# Side-chain replacements in a minibinder against a Streptomycetaceae holin

The starting design was an 87-residue minibinder whose four helices lay mainly against one helical stretch of its target, a holin from Streptomycetaceae. All structures and binding effects here were computed, so they are plausible estimates rather than measurements.

Target sequence: MTQPPFATLSAALASLGTALGALAVQLRADGYEQYVESVATASVLMWTTACLTVVTWVRFRRTNSH

Starting design: SNSLEAEIASLRILLANVQDIASQPPDEAVDDFNEAIDEVDSEDIRAILIALRDLVKKSPKDFKKLIKGPIKFFKRNLKILEDKENA

Structure prediction before any mutation:
């Protein structure tokens, strides 16, 4: 019935990416170097996924708005 | 209306679209990123979109490797929701 909520999903994924990125910085500062790479990788995954959701939204809107 | 069905439909659209972005010629992917860059209001999202576009230009192979993560993410979540619907 309703349009897919791509903007909301993208915002949620970007927020998670931000939180994970901040966590990675804090882990490095506190000396937990062994976890930094894994948490940073998760942050990149979330941000990449958020951006791909935005691209999907733009393509979907273009296709369905004409 | 059934919100589970709506979520499943959204994930199917997302997965299909991301797989298409991964398989299309690099020039077409760049065009898609450029359009999203122009449309987005968030400077943080725009910066990441620019980085992804530039990765496509610099190394299409590395971009295709990177995008496998998001594809797996959508596939896993789609399967979870489909299993829930069929339970």
């Amino acid at each position: 019935m309703t349009q897919p909520p791509f903007a909301t999903l993208s915002a949620a994924l970007a927020s998670l990416g931000t939180a994970l990125g901040a966590l990675a910085v804090q882990l490095r500062a506190d000396g937990y170097e062994q976890y930094v790479e894994s948490v940073a990788t998760a942050s990149v995954l979330m941000w990449t996924t958020a951006c791909l959701t935005v691209v999907t939204w733009v393509r979907f809107r273009r296709t369905n708005s004409h | 209306s059934n919100s589970l069905e709506a979520e499943i439909a959204s994930l199917r659209i997302l997965l299909a679209n991301v797989q298409d972005i991964a398989s299309q010629p690099p020039d077409e992917a760049v065009d898609d990123f450029n359009e999203a860059i122009d449309e987005v209001d968030s400077e943080d999202i725009r910066a990441i979109l620019i980085a992804l576009r530039d990765l496509v230009k610099k190394s299409p192979k590395d971009f295709k490797k990177l995008i496998k993560g998001p594809i797996k993410f959508f596939k896993r979540n789609l399967k979870i929701l489909e299993d829930k619907e069929n339970a």

Largely nonpolar binder side chains covered the target from L45 to T56. Further along, binder D20, D32, E35 and E39 formed salt bridges with the target's arginine cluster, R59, R61 and R62.

## N17K/L49Q

Binder N17, in helix 1, touched target T56 and hydrogen-bonded to R59, while binder L49, in helix 3, rested on target C51. Computed binding went down sharply, and the variant could not be placed reliably. Lysine may be repelled by R59, and glutamine may suit a nonpolar contact poorly, but neither was tested alone.

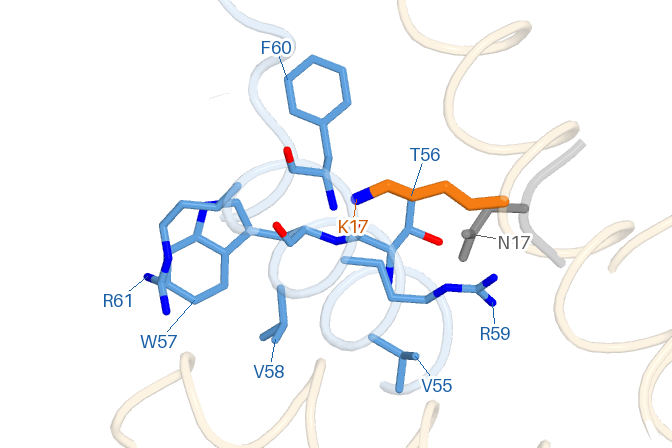
N17K laid onto the earlier design's pose, with the old side chain gray, the new one orange and target residues V55 to R61 blue. These views use one predicted model apiece and draw its polar contacts as dashes; the discussion ignores those that don't recur across predictions.

## S1V

The binder's first residue, S1, had no stable contact with the target. Predicted affinity decreased with valine there. It made no stable contact either, so the interface does not explain the result.

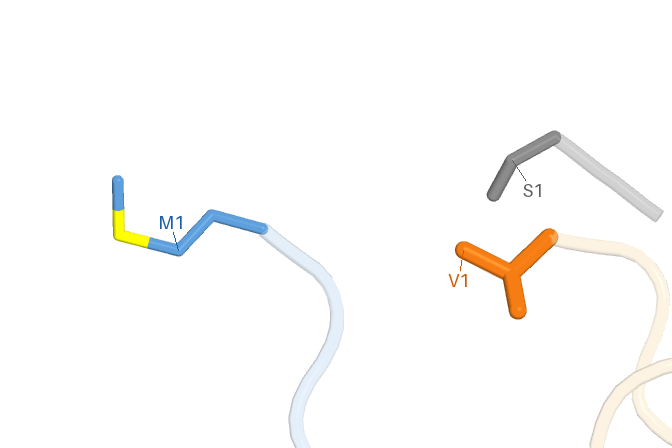
S1V, shown with target M1.

## I48R

In helix 3, binder I48 lay against target W47 and C51. The replacement was predicted to improve binding, and the variant became the running best. R48 kept only the W47 contact, and binder D44 lost its own contact with that ring. Arginine can lie favorably across an aromatic face while its charged end stays solvated, which may explain the gain.

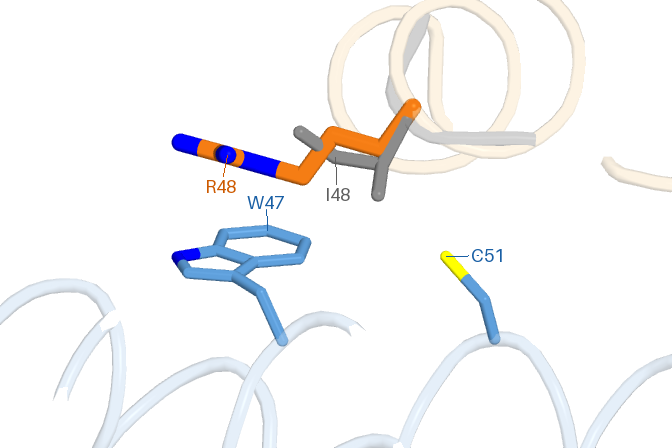
I48R beside target W47 and C51.

## R48D/F74W

Binder R48 touched target W47, and binder F74, in helix 4, touched target T49. Together the replacements had a strongly negative predicted effect. D48 only grazed W47 and C51, W74 stayed on T49, and binder F73 lost target M46. Aspartate may be too short to cover W47, or the larger ring may have displaced its neighbor.

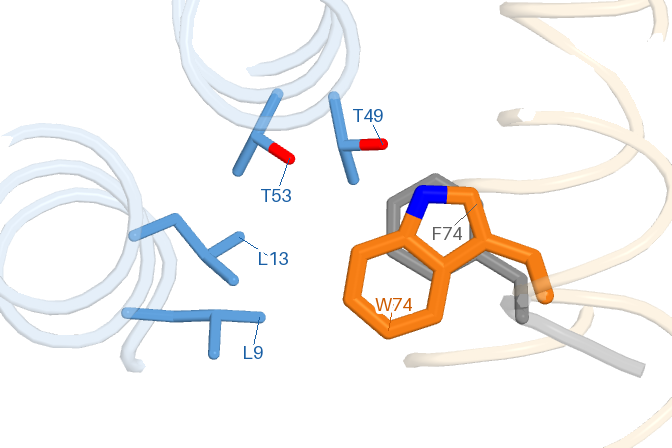
F74W among target L9, L13, T49 and T53.

## I21V

Binder I21, in helix 1, sat against target V55 and R59. Shortening it was predicted to weaken binding. Valine hardly reached either residue, suggesting that isoleucine's extra carbon helped span the gap.

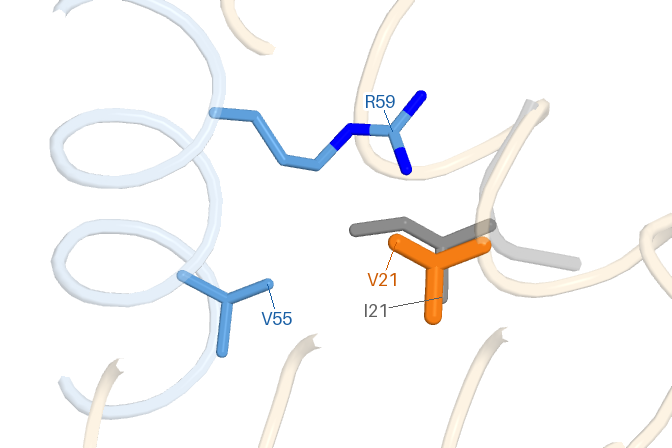
I21V with target V55 and R59.

## P70R/F73T

In helix 4, binder P70 nestled among target L45, T48, T49 and L52, and binder F73 covered target L13, M46 and T49. Computed binding went down. R70 kept most of proline's partners and hydrogen-bonded to T49, but T73 had no lasting contact, and binder L14 lost target F6 and T53. Loss of the aromatic ring is one plausible cause.

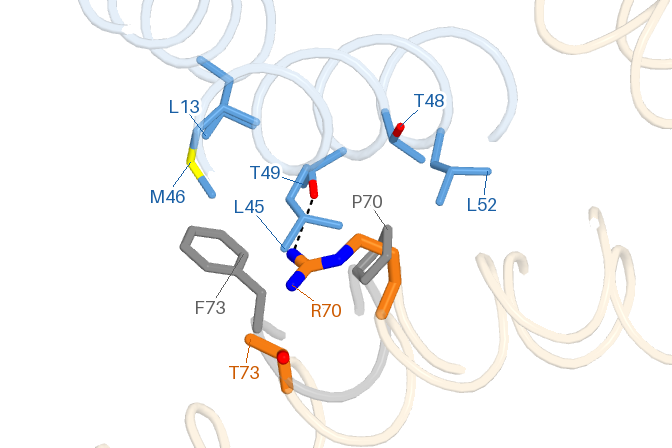
P70R/F73T with target L13, L45, M46, T48, T49 and L52.

## Q24M

Binder Q24, in the loop after helix 1, only brushed target R59. Predicted affinity was essentially unchanged, and the replacement was not kept. Methionine's contact was just as marginal, which probably explains why.

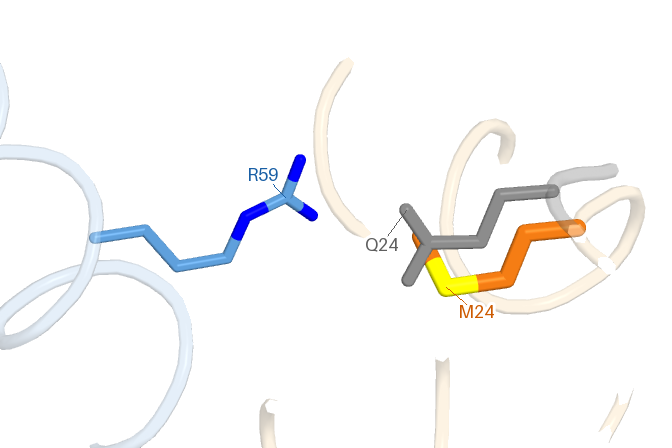
Q24M near target R59.

## P70H

This variant replaced only binder P70, which contacted target L45, T48, T49 and L52. It was predicted to impair binding severely. Histidine held only L45 and T48. Although some contacts appeared elsewhere, binder I13 lost target F60, and binder L14 lost target F6 and T53. Both larger residues tried here came with losses in helix 1, so compact proline may let the whole binder seat closely.

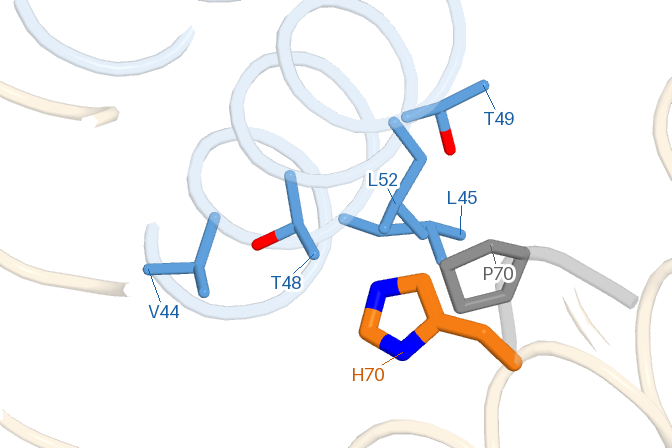
P70H among target V44, L45, T48, T49 and L52.

## L14Y

Binder L14, in helix 1, touched target F6, T53 and T56. Predicted affinity increased, and L14Y joined I48R in the running best. Tyrosine gave up T56 but added target P4 and L9. Binder S10 and I13 also reached P4, and binder Q24 hydrogen-bonded to target R59. The long aromatic side chain probably helped engage the target's N-terminal segment.

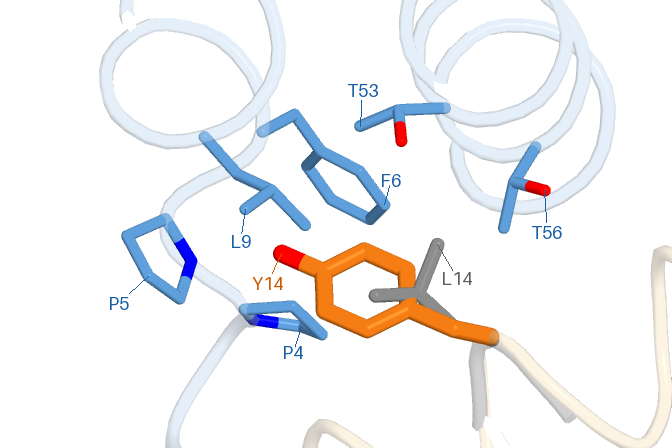
L14Y with target P4, P5, F6, L9, T53 and T56.

## I21V again

In the new running best, binder I21 contacted target L52 as well as V55 and R59. With valine, computed binding went down steeply. V21 only skimmed V55 and R59, and despite some new contacts elsewhere, binder I13 and Y14 both lost target P4. The shorter side chain may have shifted how helix 1 sat.

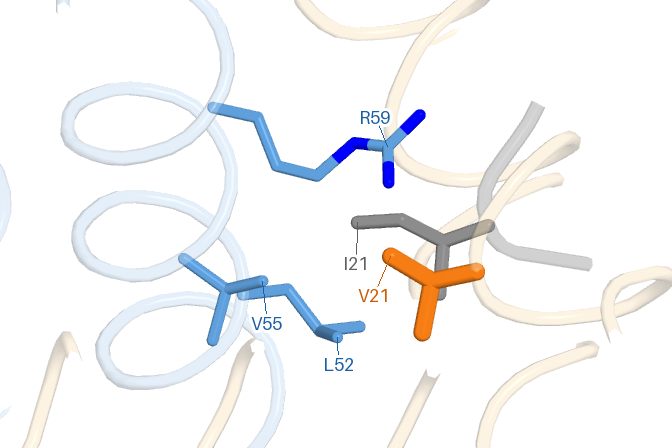
I21V beside target L52, V55 and R59.

## I21V/Q24M

Binder I21 lay on target L52, V55 and R59, and binder Q24 hydrogen-bonded to that arginine. The pair was predicted to strengthen binding, and both replacements entered the running best.

Neither new side chain made more than a glancing contact, but binder A36 gained target V54 and V58, and binder V40 gained V54. Helix 2 may therefore have settled closer. I21V alone had been unfavorable, and Q24M neutral in an earlier background, so their effects apparently depended on context.

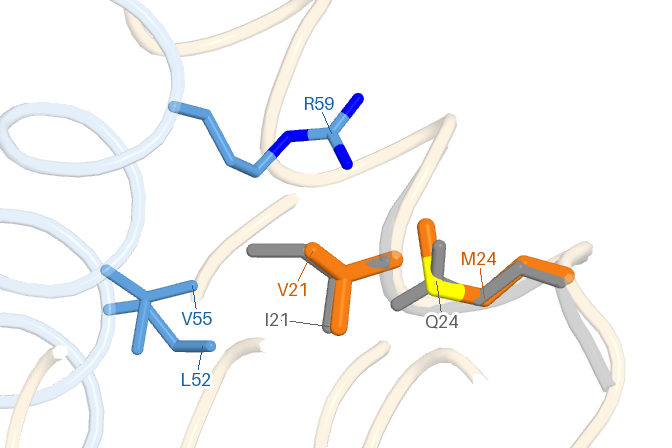
I21V/Q24M with target L52, V55 and R59.

## Y14I

Binder Y14 now touched target P4, F6 and L9. The predicted effect of isoleucine was strongly negative. Much like the original leucine, it contacted target F6 and T56 but missed P4 and L9, and binder I13 also lost P4. Hydrophobicity alone seems a poor substitute for tyrosine's reach.

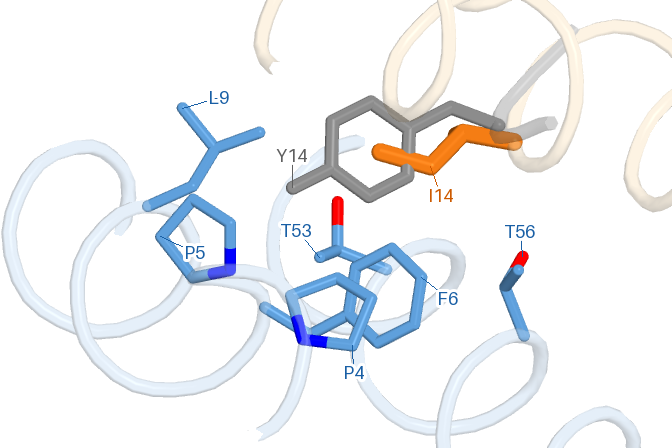
Y14I among target P4, P5, F6, L9, T53 and T56.

## A36Y

Binder A36, in helix 2, faced target V54, V55 and V58. Predicted affinity decreased greatly. No dependable binding arrangement emerged, probably because tyrosine could not fit where a methyl group had met the valines.

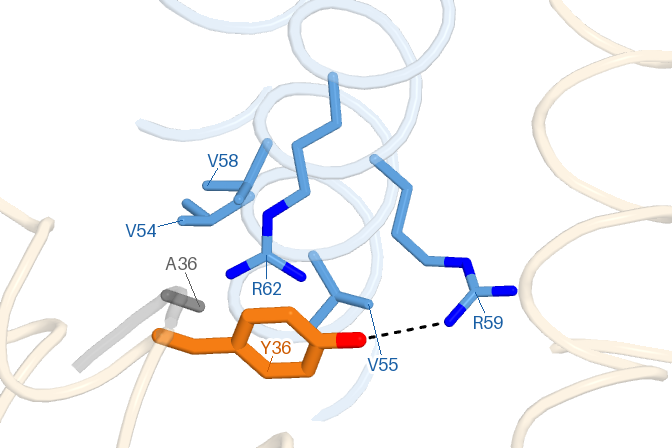
A36Y with target V54, V55, V58, R59 and R62.

## S10T/R48K

Binder S10 touched target P4, and binder R48 lay on target W47. These conservative replacements were predicted to weaken binding markedly. Both new residues kept those partners, but binder Y14 traded target P4 for T56. Threonine's added methyl may disturb the fit around P4, or lysine may cover tryptophan less well than arginine's flat guanidinium group does.

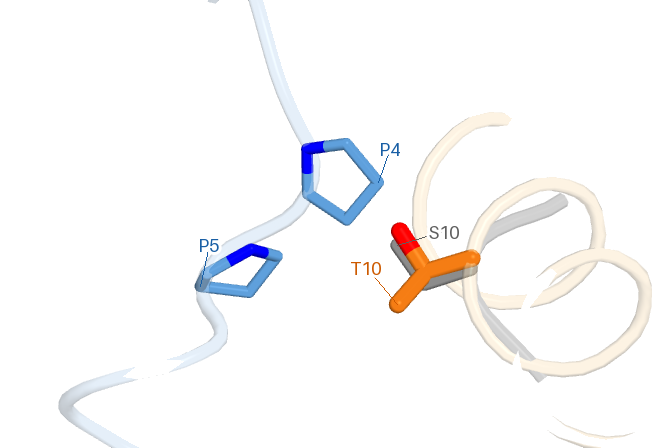
S10T near target P4 and P5.

## E39Q

Binder E39, in helix 2, contacted target W57, V58 and R61, forming a salt bridge with the last. Computed binding stayed about level, and E39 was retained. Glutamine kept the same partners and hydrogen-bonded to R61, suggesting that shape and polarity mattered more here than charge.

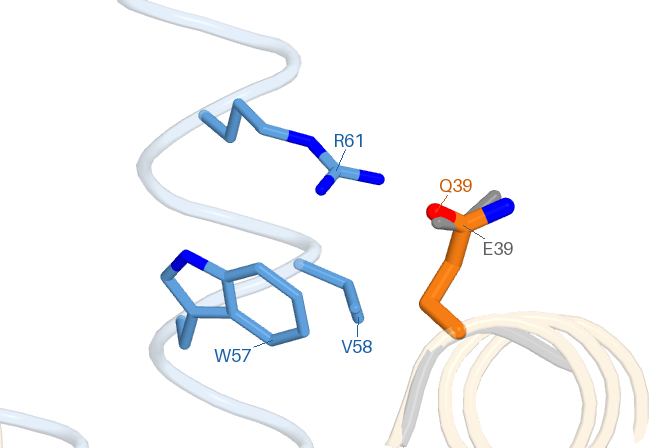
E39Q beside target W57, V58 and R61.

## I13R/R48K

Binder I13 spanned target P4 and F60, while binder R48 covered target W47. Computed binding went far down. R13 kept only F60, K48 stayed on W47, and binder S10 and Y14 lost P4 too. A charge may be unwelcome between proline and phenylalanine, although R48K, never tested alone, could also be responsible.

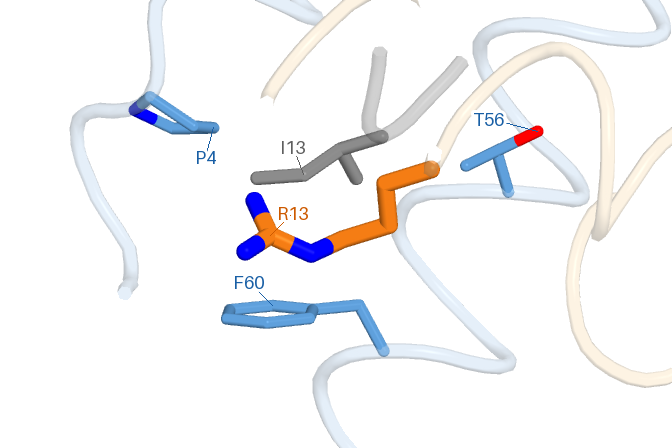
I13R with target P4, T56 and F60.

## F74L

Binder F74 rested against target L9 and T49. Leucine was predicted to impair binding substantially. It made no persistent contact, and binder I13 and Y14 left target P4, with Y14 instead hydrogen-bonding to target T53 and the T49 backbone. The phenyl ring probably bridged the two target segments in a way leucine could not.

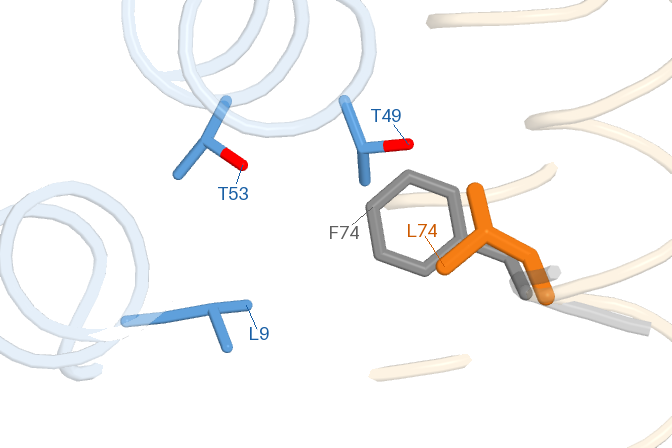
F74L near target L9, T49 and T53.

## F73S

Binder F73 lay across target L13, M46 and T49. With serine, predicted affinity decreased sharply. Those contacts vanished, and binder I13 and Y14 again lost target P4. Threonine had also failed to hold contact here, so small polar side chains seem unable to fill this mostly nonpolar site.

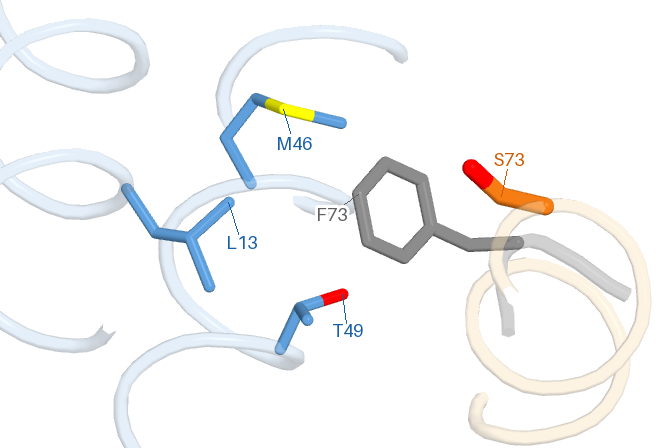
F73S with target L13, M46 and T49.

## The design with L14Y/I21V/Q24M/I48R

The best design overall carried these four replacements. Its predicted binding was far stronger than the starting design's, and its interface was modelled with confidence.

Final design: SNSLEAEIASLRIYLANVQDVASMPPDEAVDDFNEAIDEVDSEDIRARLIALRDLVKKSPKDFKKLIKGPIKFFKRNLKILEDKENA

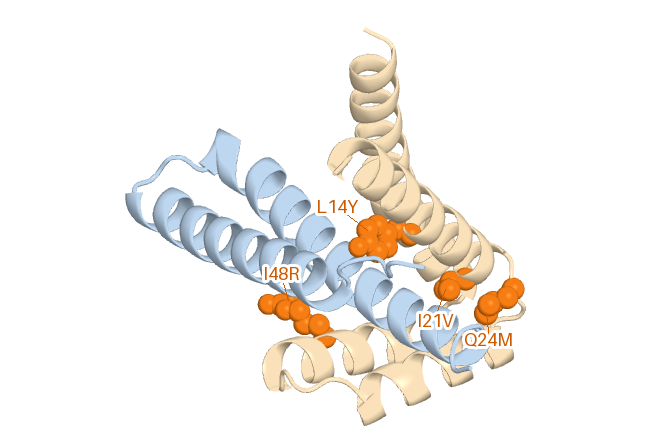
The final complex, with the target pale blue, the binder pale orange and the side chains that differ from the start as orange spheres.

## What this target wants from a binder

The predictions favor aromatic side chains that reach the target's N-terminal segment: binder Y14 on target P4, F6 and L9, and binder F73 and F74 linking target L13 and L9 to the main helix around T49. Nonpolar binder I13 likewise spans target P4 and F60. Along the main helix, they favor compact residues at binder 36 and 70, and arginine at binder 48 against target W47.

Binder D20, D32, E35 and N17 meet the target's arginines, though none was tested alone, and binder 39 accepts glutamate or glutamine. Valine at binder 21 was favored only alongside M24, in a design carrying Y14.

The predictions argue against bulk at binder 36 or 70 and against smaller, nonaromatic residues at 14, 73 or 74. Less certainly, because the replacements came in pairs, they also disfavor positive charge at binder 13 or 17, lysine or aspartate at 48, and a polar residue at 49.